Design review of a minibinder against an Aurantimonas DUF2019 protein

The target was a DUF2019 domain-containing protein from Aurantimonas, or possibly one domain of it. The site was a mostly helical surface formed by two separate stretches of its chain, and the binder was a 66-residue miniprotein. All structures and effects on binding were computed predictions, and none was measured.

Target sequence: MTLVSEKNLGGMAVDELLAAYVALCLRQFDANEVEDSRRYNATFPIVMAIETELESRAGDQRRALMGLFDHPNIQVRPQAARACRSVAPVAAAALLEEIRASQRFPQAADAGMWLRGARRDAAKRKH

Starting binder: MKVKLKLYFDGDQQPLVYEVLKKYRLVPYLERKIAEMHIIGVYVEPDTADKIIEELSDHIDISRIA

In the starting model, binder Lys6 formed a salt bridge with target Glu35, while binder residues 32 to 35 ran along target Glu35, Ser37, Tyr40, Asn41 and Phe44. Binder Tyr8, Met37 and Ser63 together covered target Phe105, Pro106, Ala109, Asp110 and Met113. Binder Asp61 paired with target Arg100 and Arg116, and binder Asp10 and Asp12 with target Arg120.

The D61E design, modelled in complex with the target, was seemingly a stronger binder than the start. On the binder's fourth strand, glutamate kept both salt bridges and the contact with target Ala109, and also reached Gly112. The backbones of binder Ser57, Asp58 and Ile60 gained hydrogen bonds to target Arg116, so the extra methylene may have let that arginine settle against the binder. This became the running best.

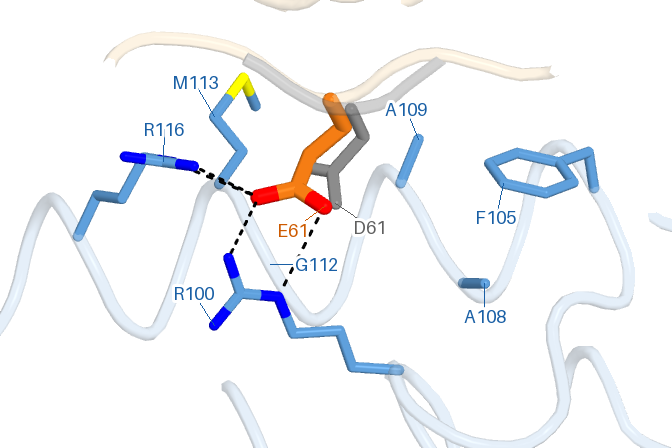
D61E near target Arg100, Ala109, Gly112 and Arg116, with the old side chain in gray, the new one in orange and target residues in blue. These views use one predicted model apiece and draw its polar contacts as dashes; the text follows the consensus of the predictions, so the two can differ.

The predicted outcome for R32N with A35I, compared with the running best, was a large loss. On the binder's second strand, Arg32 had lain against target Glu35 and hydrogen-bonded to Ser37, whereas asparagine only touched Ser37. In the following loop, Ile35 kept the backbone bond to target Asn41 and the Phe44 contact, adding packing against Tyr40 and Asn41. Either lost charge or crowding of the loop could have been responsible.

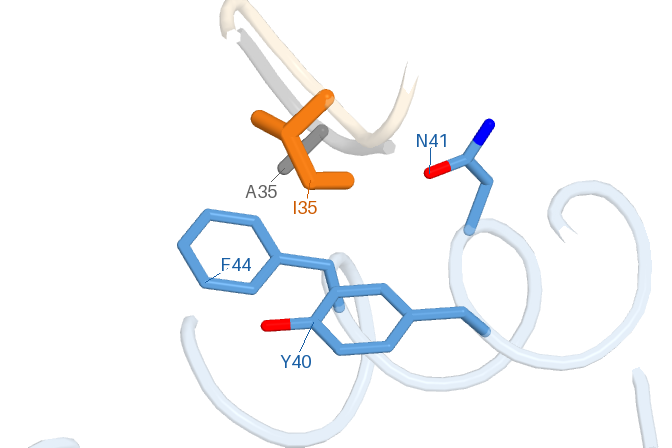
A35I beside target Tyr40, Asn41 and Phe44.

Pairing I34N with E61I seemed to hurt modelled binding badly. Binder Ile34, on the second strand, had rested on target Ser37, Tyr40 and Pro106, and binder Glu61 had held two target arginines. The new residues could not be placed reliably. Making a packing residue polar and making a paired acid hydrophobic were both plausible causes.

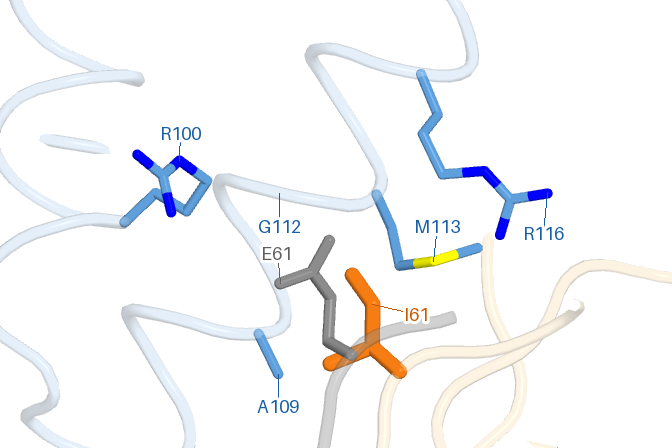
E61I with target Arg100, Ala109, Gly112, Met113 and Arg116.

With D10F, predicted affinity for the target worsened. This binder loop position still lay against target Met113, but its salt bridge to Arg120 was gone. Target Met113 also exchanged a contact with binder Met37 for one with Glu61. In this setting, the ring apparently found no new partner to repay the lost charge pair, and Asp10 stayed.

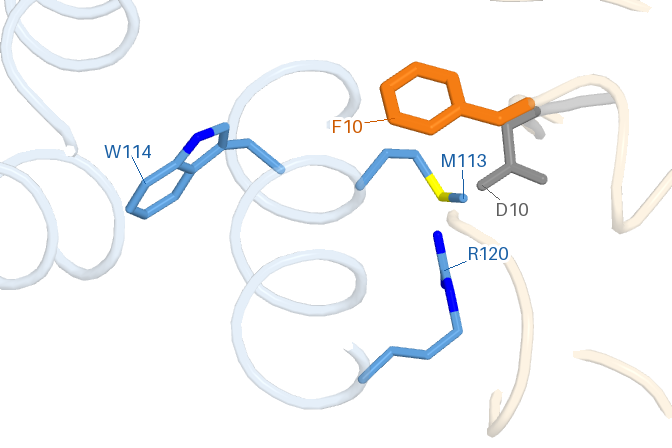
D10F beside target Met113, Trp114 and Arg120.

Checked in silico, A35G, E36F and S63T together looked like an upgrade. Binder Glu36 had only grazed target Met113, while Phe36 reached from the loop onto target Phe44, Met48 and Trp114, a hydrophobic patch well suited to an aromatic ring. Binder Gly35 gave up target Phe44 but kept the backbone bond to Asn41. Binder Thr63 met target Phe105 as serine had, and binder Gln13 gained contact with target Arg120. The new ring was a likely contributor, though it was not tested alone. All three edits were carried forward.

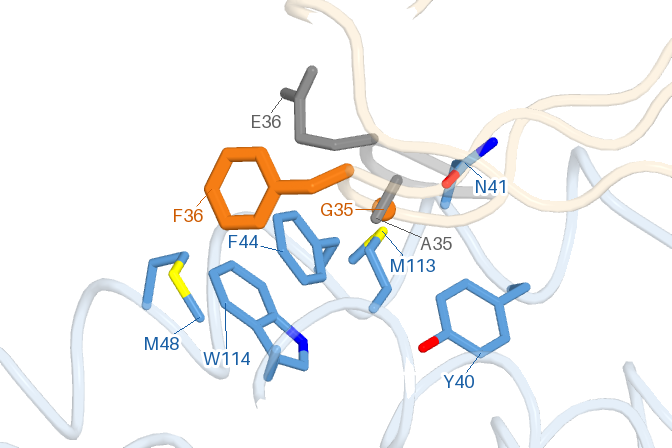
A35G and E36F among target Asn41, Phe44, Met48, Met113 and Trp114.

The D58Q design, once modelled on the target, seemed no different as a binder. This loop residue bonded to target Arg116 through its backbone before and after, which probably explained why the side chain mattered little. The running best was unchanged.

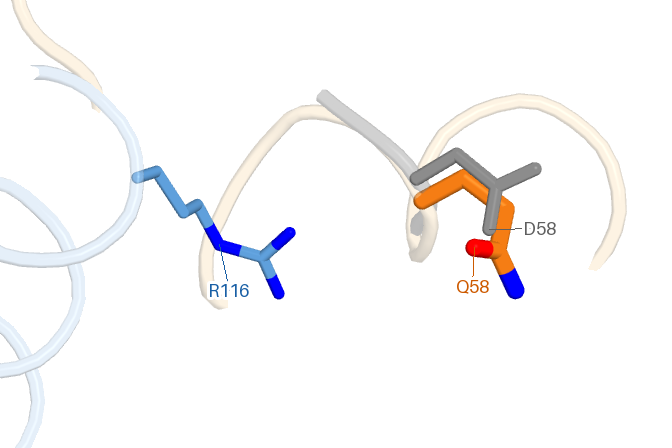
D58Q beside target Arg116.

For D58N, the computed outcome against the running best was a wash. The shorter amide also preserved the backbone bond to target Arg116, and binder Glu61 lost its packing against that arginine at no evident cost. The charge at binder position 58 appeared dispensable, but aspartate was retained.

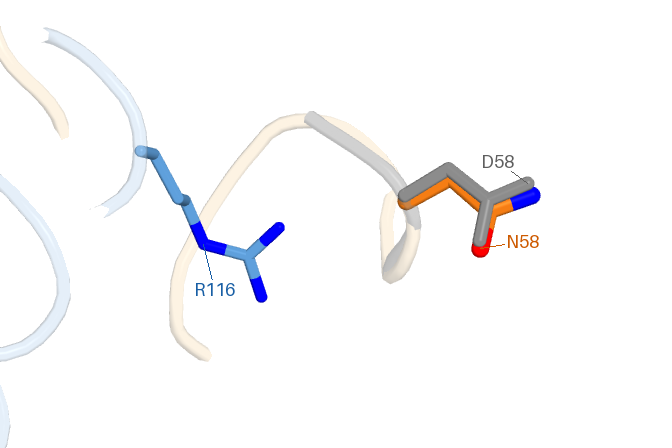
D58N beside target Arg116.

F9L with F36L seemed to hurt predicted binding. Binder position 9, on the first strand, only brushed target Met113 with either residue. Binder Leu36 still met target Phe44 and Trp114 but missed Met48, and binder Gln13 left target Arg120. Leucine probably covered the hydrophobic patch less fully, although an effect of F9L on the binder's fold could not be excluded.

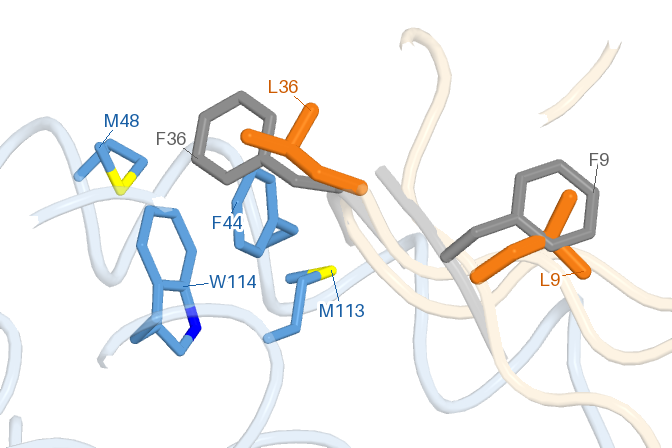
F36L and F9L with target Phe44, Met48, Met113 and Trp114.

After F36T and H59I, expected affinity worsened sharply. Of the ring's three target partners, the small, polar Thr36 kept only Phe44. Binder loop position 59 remained at the fringe of target Arg116. Target Arg120 lost its contacts with binder Asp10 and Gln13, and binder Glu61 packed less against target Arg116. Uncovering the patch may have loosened the neighbouring interface, though H59I could have shared the blame.

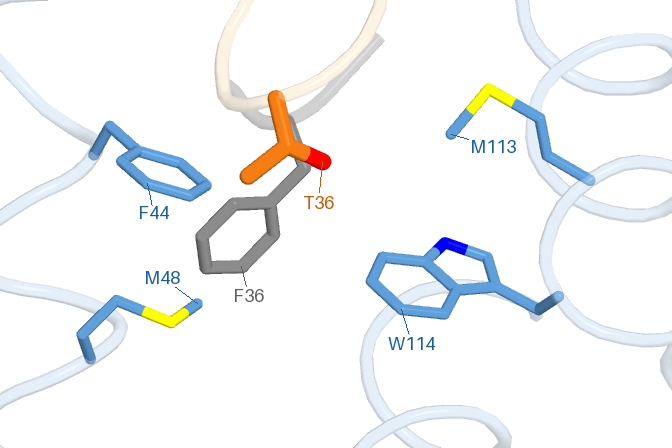
F36T with target Phe44, Met48, Met113 and Trp114.

In silico, the combination of F36Y, S57T and I60M looked like a downgrade. Binder Thr57, in the second helix, and Met60, in the loop after it, kept their backbone bonds to target Arg116. Binder Tyr36 held target Phe44 and Trp114 but lost Met48, perhaps because its hydroxyl suited the nonpolar patch poorly. Contacts with the target arginines also shifted, including a salt bridge gained between binder Asp12 and target Arg120, but the design was not kept.

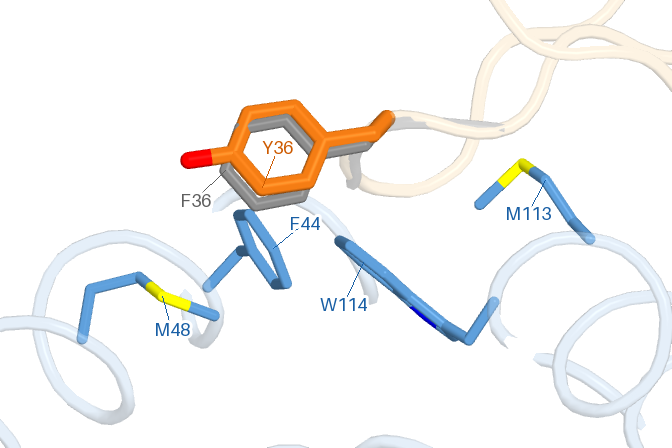
F36Y with target Phe44, Met48, Met113 and Trp114.

The design carrying Q13M, R32K and D58F was modelled to bind about as well as the running best, which stayed in place. Met13, in the binder's first helix, lay on target Arg120 as glutamine had, and binder Phe58 kept the backbone bond to target Arg116. Binder Lys32 made only glancing contact with target Glu35 and Ser37, and binder Lys6 lost its salt bridge. Those contacts were either of modest value or offset by the other edits.

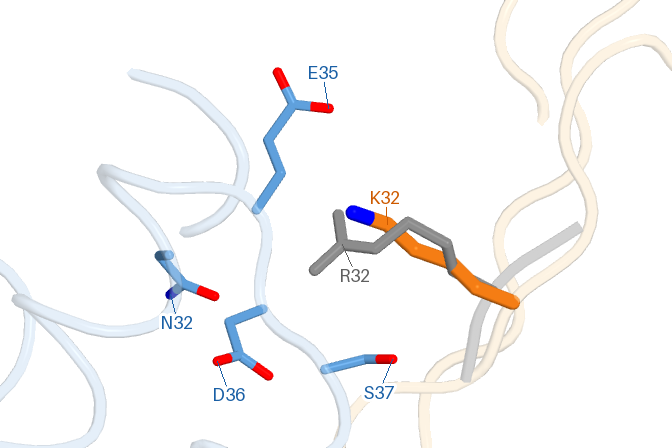
R32K near target Asn32, Glu35, Asp36 and Ser37.

Relative to the running best, the predicted result of E61F was a loss. The ring lay across target Ala109, Gly112, Met113 and Arg116 but could not form the salt bridges to Arg100 and Arg116. Binder His59 gained a backbone bond to target Arg116, while several packing contacts disappeared, including that of binder Phe36 with target Met48. This single edit suggested that bulk could not replace an acid between the two arginines.

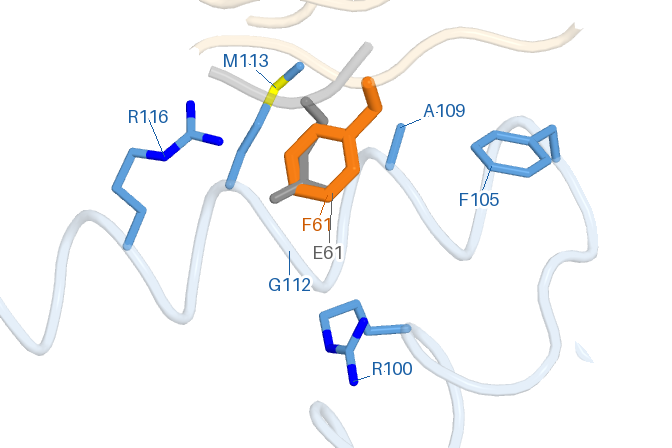
E61F among target Arg100, Ala109, Gly112, Met113 and Arg116.

Together, R32E, G35H and H59Y seemed to hurt computed binding severely. Binder Glu32 kept the hydrogen bond to target Ser37 but left Glu35, whose like charge may have repelled it. Binder His35 kept the bond to target Asn41 and touched Phe44, while its neighbour Phe36 lost target Met48, possibly through crowding. Binder Tyr59 remained peripheral. None of these edits was carried forward.

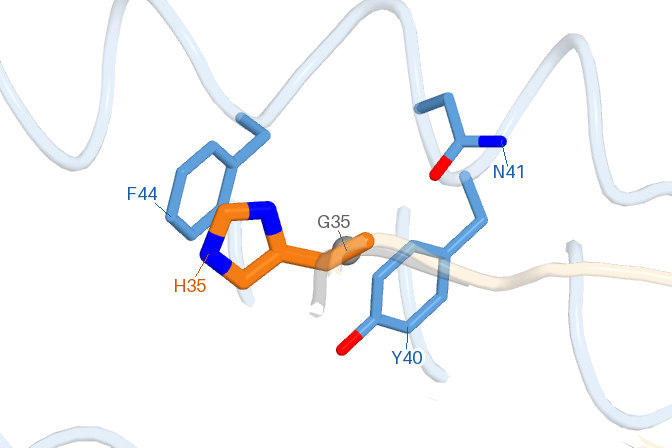
G35H beside target Tyr40, Asn41 and Phe44.

With D10F and D12E, predicted affinity improved. Binder Phe10 again gave up the salt bridge to target Arg120, but now lay against Trp114 as well as Met113. In the binder's first helix, Asp12 had by then no consistent contact, and the longer Glu12 reached target Arg120. Since D10F alone had been a loss, it presumably depended on its surroundings: Glu12 may have taken over the charge pair, and binder Phe36, absent from that earlier design, may have helped seat the ring. Both edits entered the running best.

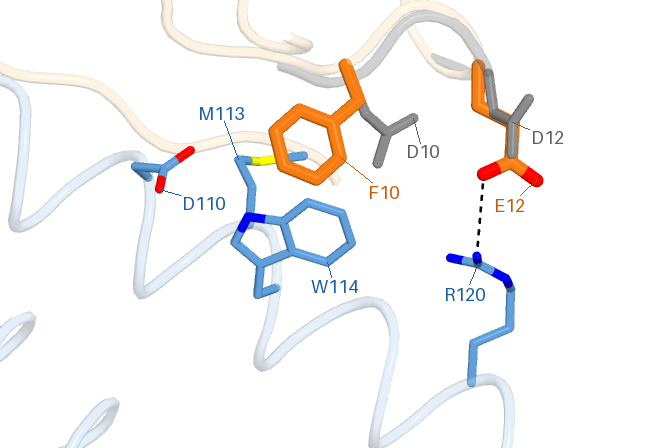
D10F and D12E near target Asp110, Met113, Trp114 and Arg120.

Checked computationally, F10V with F36L looked like a large downgrade. Binder Val10 kept target Met113 but lost Trp114, binder Leu36 again missed target Met48, and binder Met37 came off target Pro106. Both replacements were hydrophobic, so the size and flat shape of the rings probably mattered too.

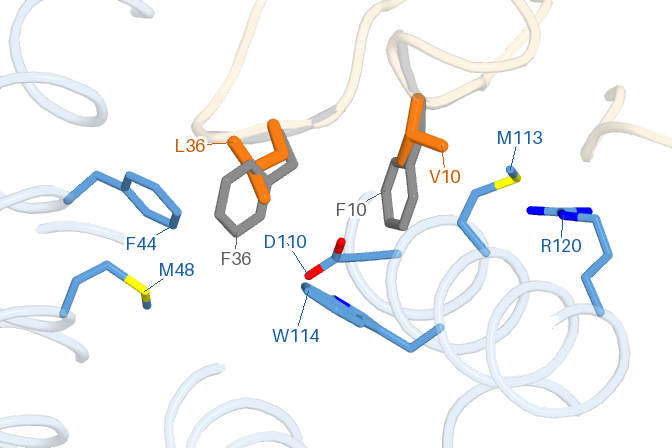
F36L and F10V with target Phe44, Met48, Met113 and Trp114.

The design with F10D, G35A and T63S, which restored three starting residues, was seemingly a weaker binder in the model. Binder Asp10 regained the salt bridge to target Arg120 but lost Trp114. Binder Ala35 touched target Phe44 again, and binder Ser63 stayed on target Phe105. Binder Met37 moved from target Pro106 to Met113, which binder Glu61 no longer touched. With Glu12 present, a second acid may have been worth less than a ring, though the three effects were not separated.

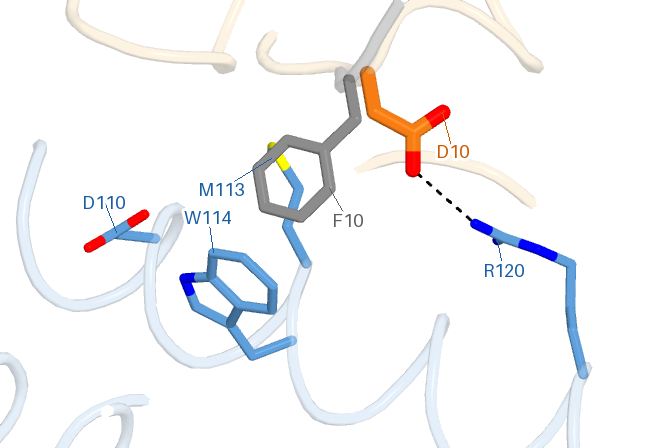
F10D near target Asp110, Met113, Trp114 and Arg120.

The best design overall carried D10F, D12E, A35G, E36F, D61E and S63T. It was predicted to bind far better than the start, and its interface was modelled with confidence.

Final binder: MKVKLKLYFFGEQQPLVYEVLKKYRLVPYLERKIGFMHIIGVYVEPDTADKIIEELSDHIEITRIA

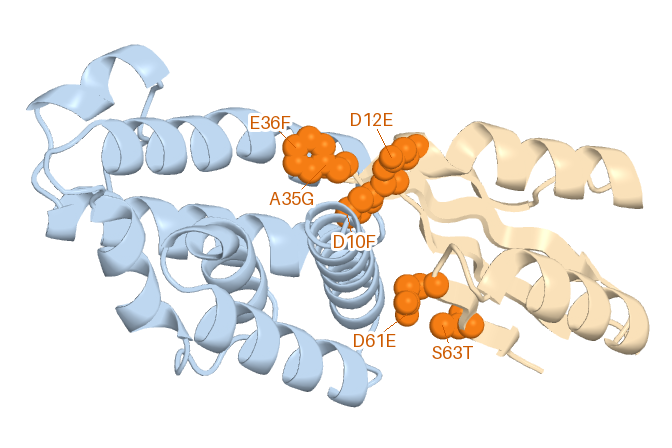
The whole final complex, with the target in pale blue, the binder in pale orange and side chains that differ from the start as orange spheres.

The predictions favored aromatic packing on the target's hydrophobic patch, with acids placed for the nearby arginines. Phenylalanine at binder position 36 covered target Phe44, Met48 and Trp114. A second at position 10 covered target Met113 and Trp114, but was favored only in a design that also had Phe36 and a Glu12 to pair with target Arg120. Glutamate at binder position 61, between target Arg100 and Arg116, had the cleanest support, outperforming aspartate and phenylalanine in single edits.

Binder Tyr8, Ile34, Met37 and Thr63 supplied further packing, and Lys6 and Arg32 met target Glu35, though none was varied alone. Backbone bonds tied binder positions 33 and 35 to target Asn41, and positions 57, 58 and 60 to target Arg116, with 58 tolerating varied side chains. The predictions argued against a hydrophobic residue at binder position 61. On the weaker evidence of combined edits, they also disfavored leucine, threonine or tyrosine at 36, valine at 10, bulky residues at 35, asparagine at 34, and loss of the positive charge at 32.